# Side-chain substitutions in a minibinder against phospholipase A2

The target was phospholipase A2 AP-PLA2-II from Valvatida.

Target sequence: MKTFLILAMAVALAKAQSTDEITNLVQFGKLVMCLGNIGYTEGLEYDGYGCFCGKGGKGTPVDATDRCCEVHDNCYGQAVEEGKCWSVETYGTTYWYDQSTSGSCSIRCWEEGDYNSLVPRKACKAAICECDRKAAQCFADNRPTFNRKYLNYAKDTC

Starting binder sequence: GVTEEDIINDDENAQFAAQLIKRRILRYMKEHPNIPDPKLVEFMDKLLGLSGDARAMLKYAFAPENAEQSRELLAKILH

Nothing was measured at the bench, and every structure and effect on binding is a model's prediction.

## Helix 2 and the N-terminal loop

With arginine in place of Phe16, the binder ended up far weaker in prediction than the starting design, which remained the reference. From helix 2, the phenylalanine ring had rested against Val26, Gly29, Met33, Tyr40 and Leu44 of the target. The arginine candidate could not be placed reliably, probably because this largely nonpolar patch offered little compensation for burying a charge.

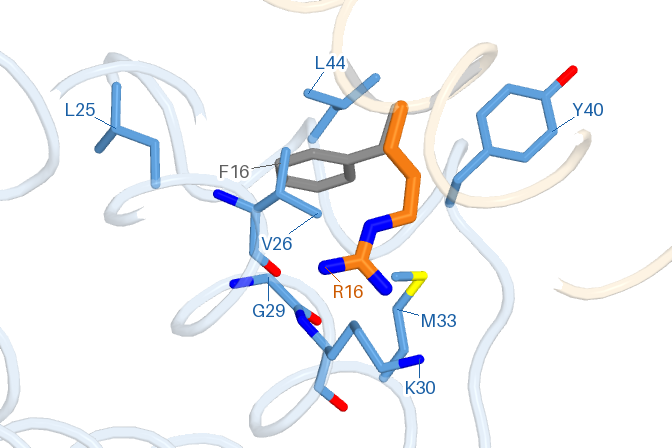
Arginine in place of binder Phe16, laid onto the reference pose near target Val26, Met33, Tyr40 and Leu44, with the old side chain gray, the new one orange and target residues blue. Each close-up shows one of several predicted models, with close polar atoms joined by dashes; the text counts only contacts that most of the models share.

Against the target, the candidate with leucine in place of Val2 was predicted to perform far better than the reference. Valine, in the binder's N-terminal loop, had touched target Thr23 and Gln27. Leucine kept both and also reached Val26 and Lys30, while binder Asn13 gained a hydrogen bond to that lysine. The longer hydrocarbon chain appeared to cover the target helix more fully, and this candidate became the reference.

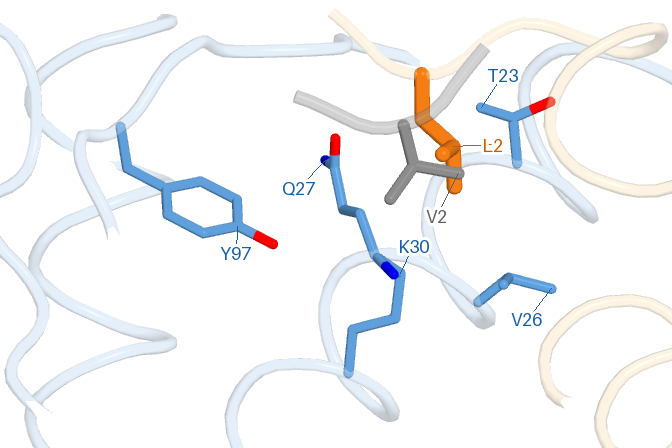
Leucine in place of binder Val2, with target Thr23, Val26, Gln27 and Lys30.

## Arginines of helices 5 and 2

Asparagine in place of Arg71 yielded a binder expected to grip the target far less firmly than the reference. The arginine, in helix 5, had lain against target Ala14, whereas asparagine found no lasting partner. The binder shifted, separating its Leu2 from target Thr23 and its Glu12 from target Met33, and breaking the salt bridge from its Arg23 to target Asp47. Arginine's reach may have helped to seat the whole binder, and it was retained.

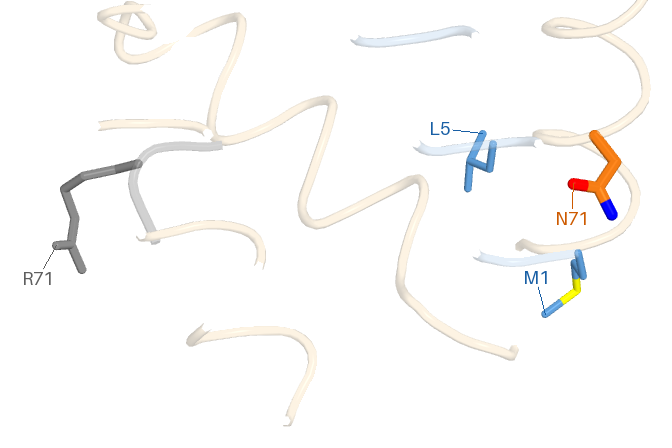
Asparagine in place of binder Arg71, with the old binder laid onto the new pose and target Met1 and Leu5 drawn.

Histidine in place of Arg24 left the binder, by prediction, holding the target far less tightly. This helix 2 arginine had leaned on target Asp47 and formed a salt bridge with it. No dependable arrangement emerged for histidine, which is shorter, mostly neutral and presumably unable to sustain the pairing. The reference stood.

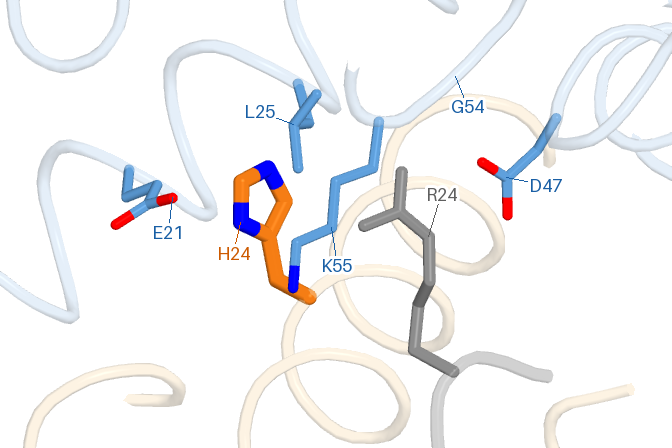
Histidine in place of binder Arg24, laid onto the reference pose near target Leu25, Asp47 and Lys55.

## The chain ends and position 13

With arginine in place of Ile7 and leucine in place of Asn13, the binder came out far weaker in the model and was set aside. Ile7, in helix 1, had covered target Thr23 and Val26, while Asn13, in helix 2, had touched target Val26 and hydrogen-bonded to Lys30. The candidate's position on the target was uncertain. A charge beside Val26 could have been costly, but this comparison alone could not separate the substitutions.

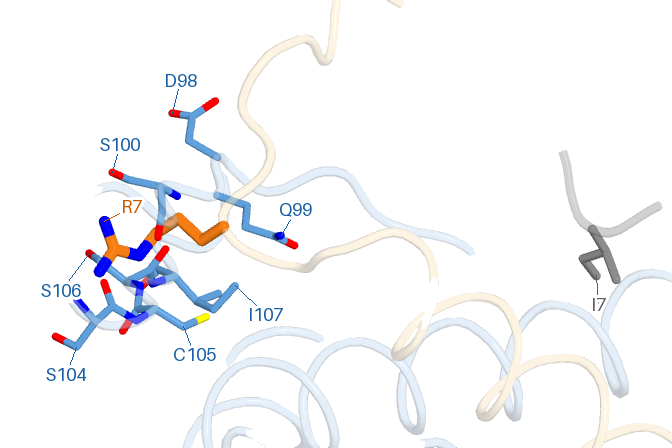
Arginine in place of binder Ile7, laid onto the reference pose, with target Asp98, Gln99, Ser100 and Cys105 drawn.

The candidate with isoleucine in place of Glu68 and tryptophan in place of His79 was computed to perform far worse than the reference. Glu68, in helix 5, had only grazed target Ala14, and the terminal His79 had rested on target Tyr91. Without a trustworthy model of the new complex, the contacts did not explain the loss. Neither substitution was kept.

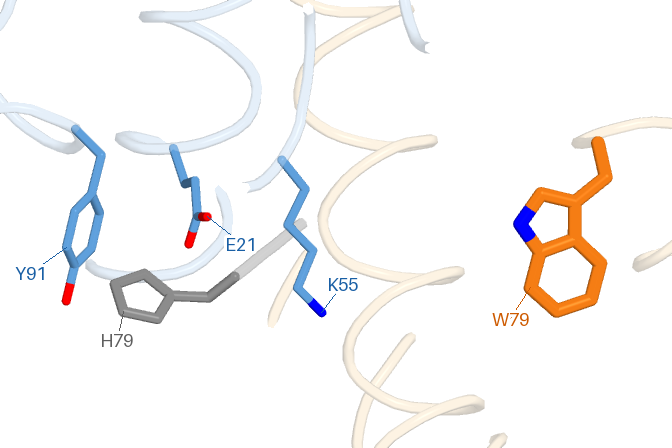
Tryptophan in place of binder His79, laid onto the reference pose near target Glu21, Lys55 and Tyr91.

Histidine in place of Leu2 gave a binder with a far looser predicted grip than the reference. Leucine had spanned target Thr23, Val26, Gln27 and Lys30, but the histidine candidate had no well-defined placement. Taken with the valine result, this suggested that the site favored a long aliphatic side chain over a shorter one or a polar ring. Leucine stayed.

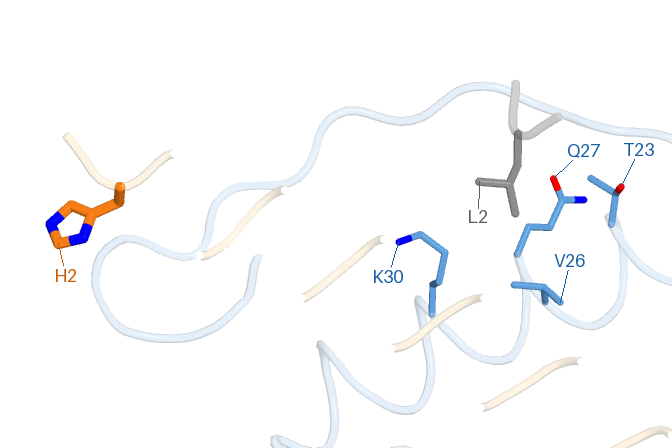
Histidine in place of binder Leu2, laid onto the reference pose near target Thr23, Val26, Gln27 and Lys30.

Leucine in place of Asn13, now on its own, left the modelled binder holding the target far more tightly. Leucine gave up the hydrogen bond to target Lys30 and lay against both that residue and Val26, plausibly because the hydrocarbon stem of lysine makes a good nonpolar partner. Binder Glu12 gained a contact with target Gly39 and a hydrogen bond to the Tyr40 backbone, and binder Phe16 reached target Gly43, although binder Arg27 lost its hydrogen bond to target Asn152. The candidate became the reference, and its result pointed to Arg7 as the harmful member of the earlier pair.

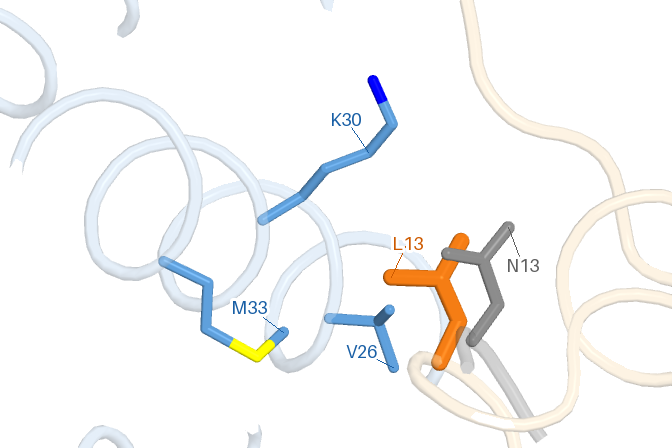
Leucine in place of binder Asn13, with target Val26, Lys30 and Met33.

With lysine in place of Leu13 and asparagine in place of Ser70, the binder ended up far weaker by computation, and the reference was unchanged. Leu13 had sat against target Val26 and Lys30, while Ser70, in helix 5, had scarcely met target Ser18. The new contacts could not be established. Repulsion between the introduced lysine and target Lys30 was a reasonable explanation, though the asparagine may also have contributed.

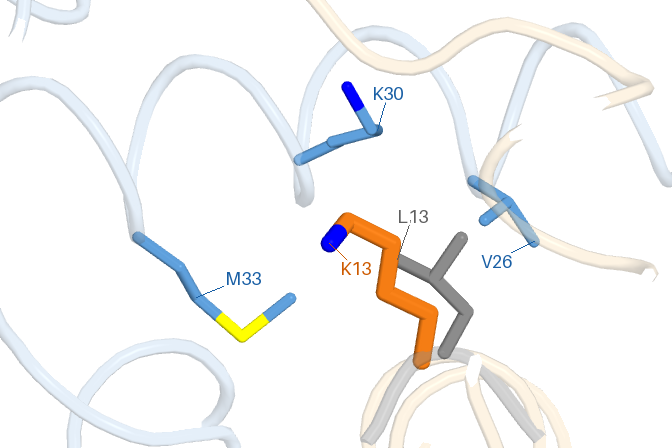
Lysine in place of binder Leu13, laid onto the reference pose near target Val26, Lys30 and Met33.

## The face of helix 2 and the end of helix 5

Built on the reference containing Leu13, a candidate with histidine in place of Arg24 again performed far worse in prediction. Arginine had still paired with target Asp47, and histidine again gave no reliable complex. Better nonpolar contact elsewhere apparently could not make up for that salt bridge, so Arg24 remained.

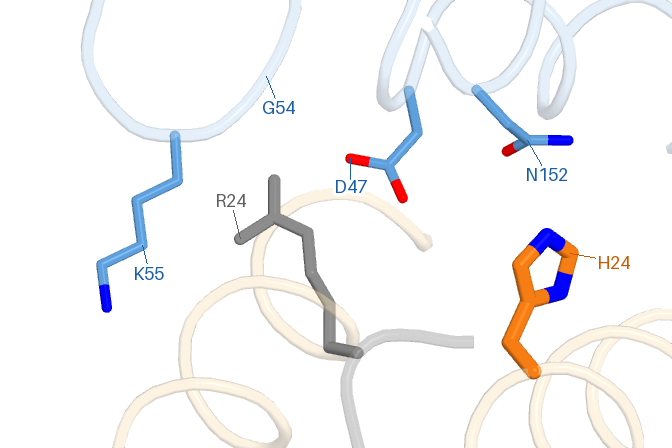
Histidine in place of binder Arg24, laid onto the reference pose near target Asp47, Gly54, Lys55 and Asn152.

Phenylalanine in place of both Lys76 and Leu78 yielded a binder expected to grip less firmly than the reference. In helix 5, position 76 lost its backbone hydrogen bond to target Lys55 and kept only a glancing contact. At position 78, leucine had touched target Glu21 and Leu25, but the ring met only Leu25. Either bulky ring may have fitted this edge poorly, and neither was carried forward.

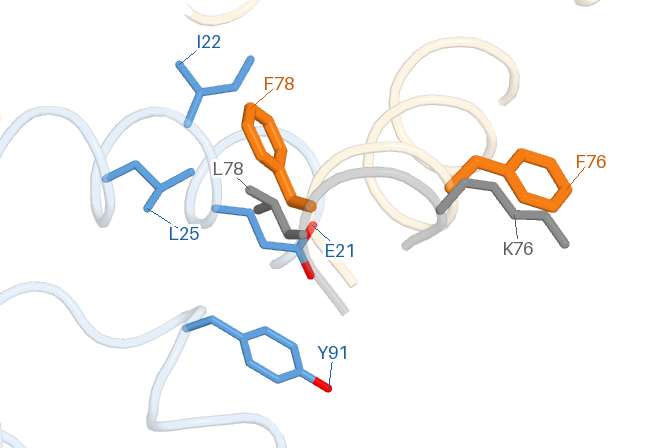
Phenylalanine in place of binder Leu78 and Lys76, with target Glu21, Ile22, Leu25 and Tyr91.

Serine in place of Phe16 was predicted to leave the binder attached far less tightly. The ring had covered target Val26, Gly29, Met33, Tyr40, Gly43 and Leu44, and the serine candidate could not be positioned with any certainty. Since a small polar residue and a long charged one both fared badly, the patch seemed to need nonpolar bulk. Phe16 was kept.

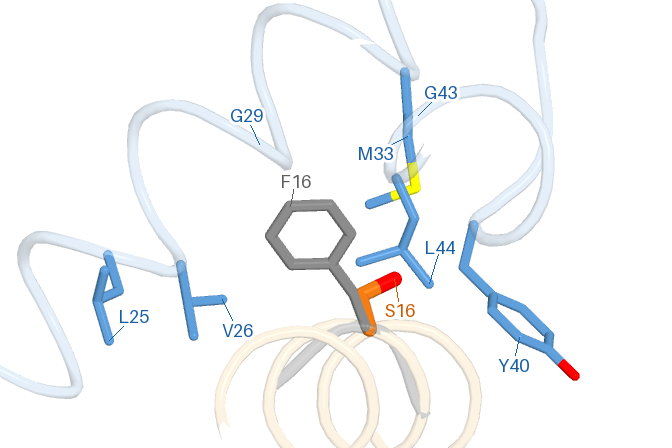
Serine in place of binder Phe16, laid onto the reference pose near target Val26, Met33, Tyr40 and Leu44.

With glutamine in place of Arg23, the candidate ended up with about the same predicted binding as the reference. The helix 2 arginine had formed a salt bridge with target Asp47 and hydrogen bonds to Asn152 and the backbones of Leu44 and Asp47. Glutamine merely brushed Leu44 and Asp47, but binder Arg27 took up a hydrogen bond to target Asn152. The binder's neighboring Arg24 and Arg27 may have made this well-connected residue dispensable. The substitution was not adopted.

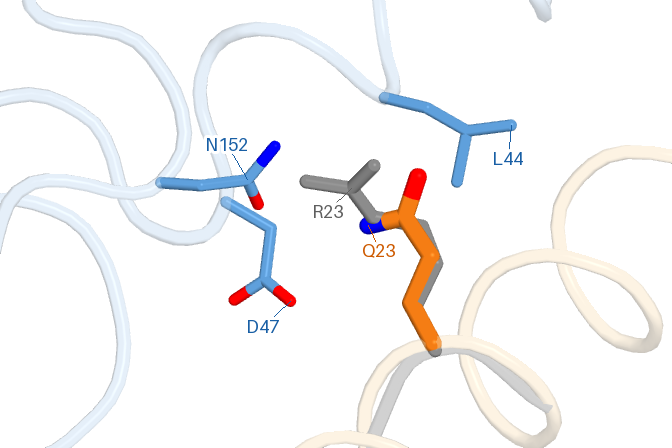
Glutamine in place of binder Arg23, with target Leu44, Asp47 and Asn152.

## Helix 1 and the edges of the interface

Against the target, the candidate with threonine in place of Ile7 performed far worse than the reference in the model. Isoleucine had lain across target Thr23 and Val26, whereas threonine only skimmed target Gln99 in a differently oriented complex. Both residues are beta-branched, but threonine is smaller and more polar. Like the earlier arginine, it suggested a need for hydrocarbon here, and Ile7 stayed.

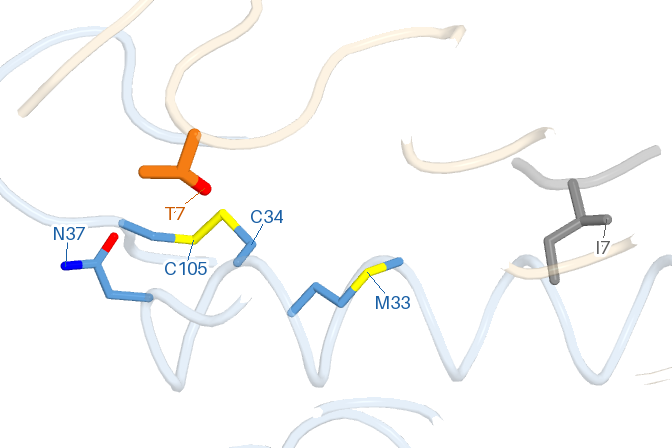
Threonine in place of binder Ile7, with the old binder laid onto the new pose and target Met33, Cys34, Asn37 and Cys105 drawn.

Leucine in place of Glu4, together with alanine in place of Leu74, yielded a binder with a firmer computed grip than the reference. In helix 1, position 4 exchanged a salt bridge with target Lys15 for contact with Thr19. In helix 5, alanine still touched target Ser18 but no longer reached Ile22, which binder Ala17 now met. Target Ser18 also gained a contact with binder Phe62 and a hydrogen bond from binder Ser70, while binder Glu12 lost target Gly39. The surfaces may have settled closer together, but neither substitution could be credited alone. Both passed into the new reference.

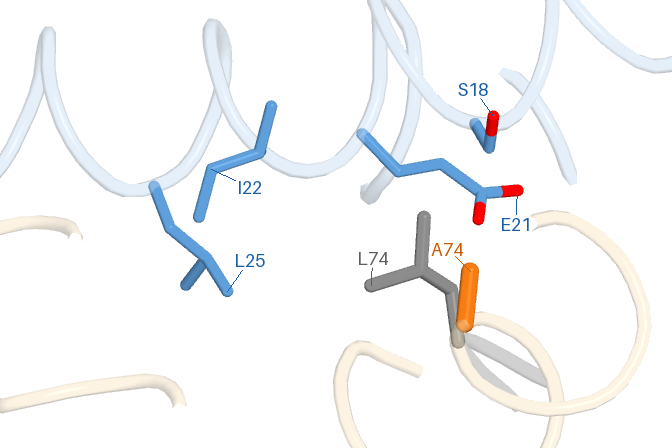
Alanine in place of binder Leu74, with target Ser18, Glu21, Ile22 and Leu25.

Histidine in place of Glu12 and methionine in place of Arg27 left the binder, as modelled, holding on far less tightly. At one end of helix 2, histidine still touched target Tyr40 but lacked glutamate's hydrogen bond to its backbone and the contact with Met33. At the other, methionine made no stable contact where arginine had engaged both the charge and the backbone of target Asp47. Binder Leu4, Ile7 and Phe16 also parted from target Thr19, Thr23 and Gly43, respectively. Losing either polar attachment could have loosened the interface, and the reference was retained.

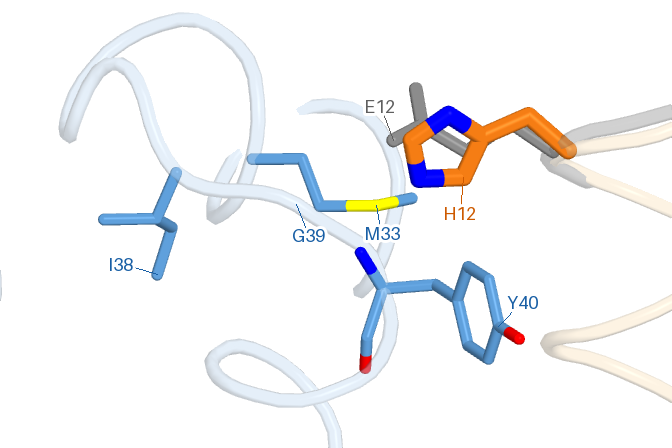
Histidine in place of binder Glu12, with target Met33, Ile38, Gly39 and Tyr40.

With glutamate in place of Lys76, the candidate was expected to bind much like the reference. The hydrogen bond to target Lys55 survived, although binder Arg23 lost its bond to target Asn152. The charge reversal was probably tolerated because position 76 engaged the target through its backbone. The reference kept its lysine.

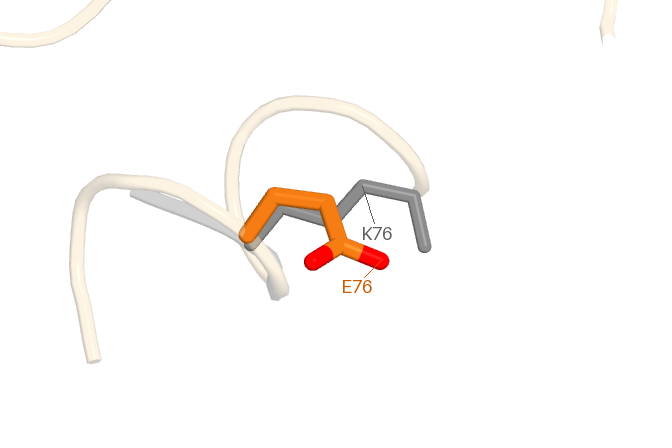
Glutamate in place of binder Lys76, with no target residue near enough to be drawn.

## The interface as a whole

The best design in the series carried leucine in place of Val2, Glu4 and Asn13, and alanine in place of Leu74. Its predicted binding was far better than that of the starting design, and its interface was modelled with confidence.

Final binder sequence: GLTLEDIINDDELAQFAAQLIKRRILRYMKEHPNIPDPKLVEFMDKLLGLSGDARAMLKYAFAPENAEQSRELAAKILH

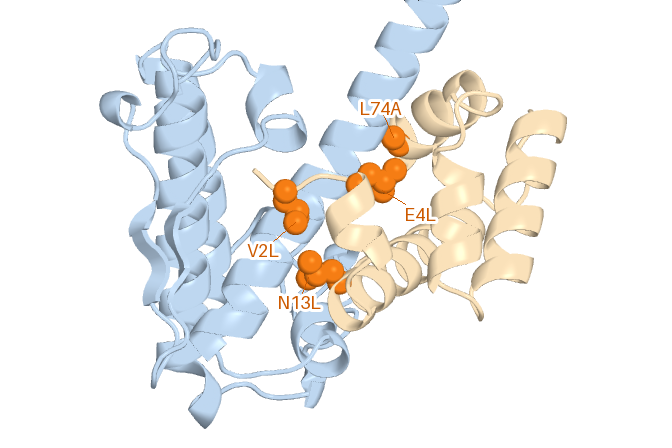
The whole final complex, with the target pale blue, the binder pale orange and the side chains that differ from the start shown as orange spheres.

The predictions favored a nonpolar cover over the target helix around Val26. On the binder, this meant leucine at positions 2 and 13, isoleucine at 7, and a phenylalanine ring at 16 extending toward target Met33, Tyr40 and Leu44. They also favored binder Arg24 opposite target Asp47 and the long Arg71 beside target Ala14. Support for the binder's Leu4 with Ala74, and for keeping Glu12 with Arg27, came only from paired substitutions.

Glutamine at binder position 23 and glutamate at 76 were tolerated without predicted gain. The models argued against charged or polar side chains at positions 2, 7, 13 and 16, against shorter, uncharged replacements for Arg24 or Arg71, and against a pair of aromatic rings at positions 76 and 78.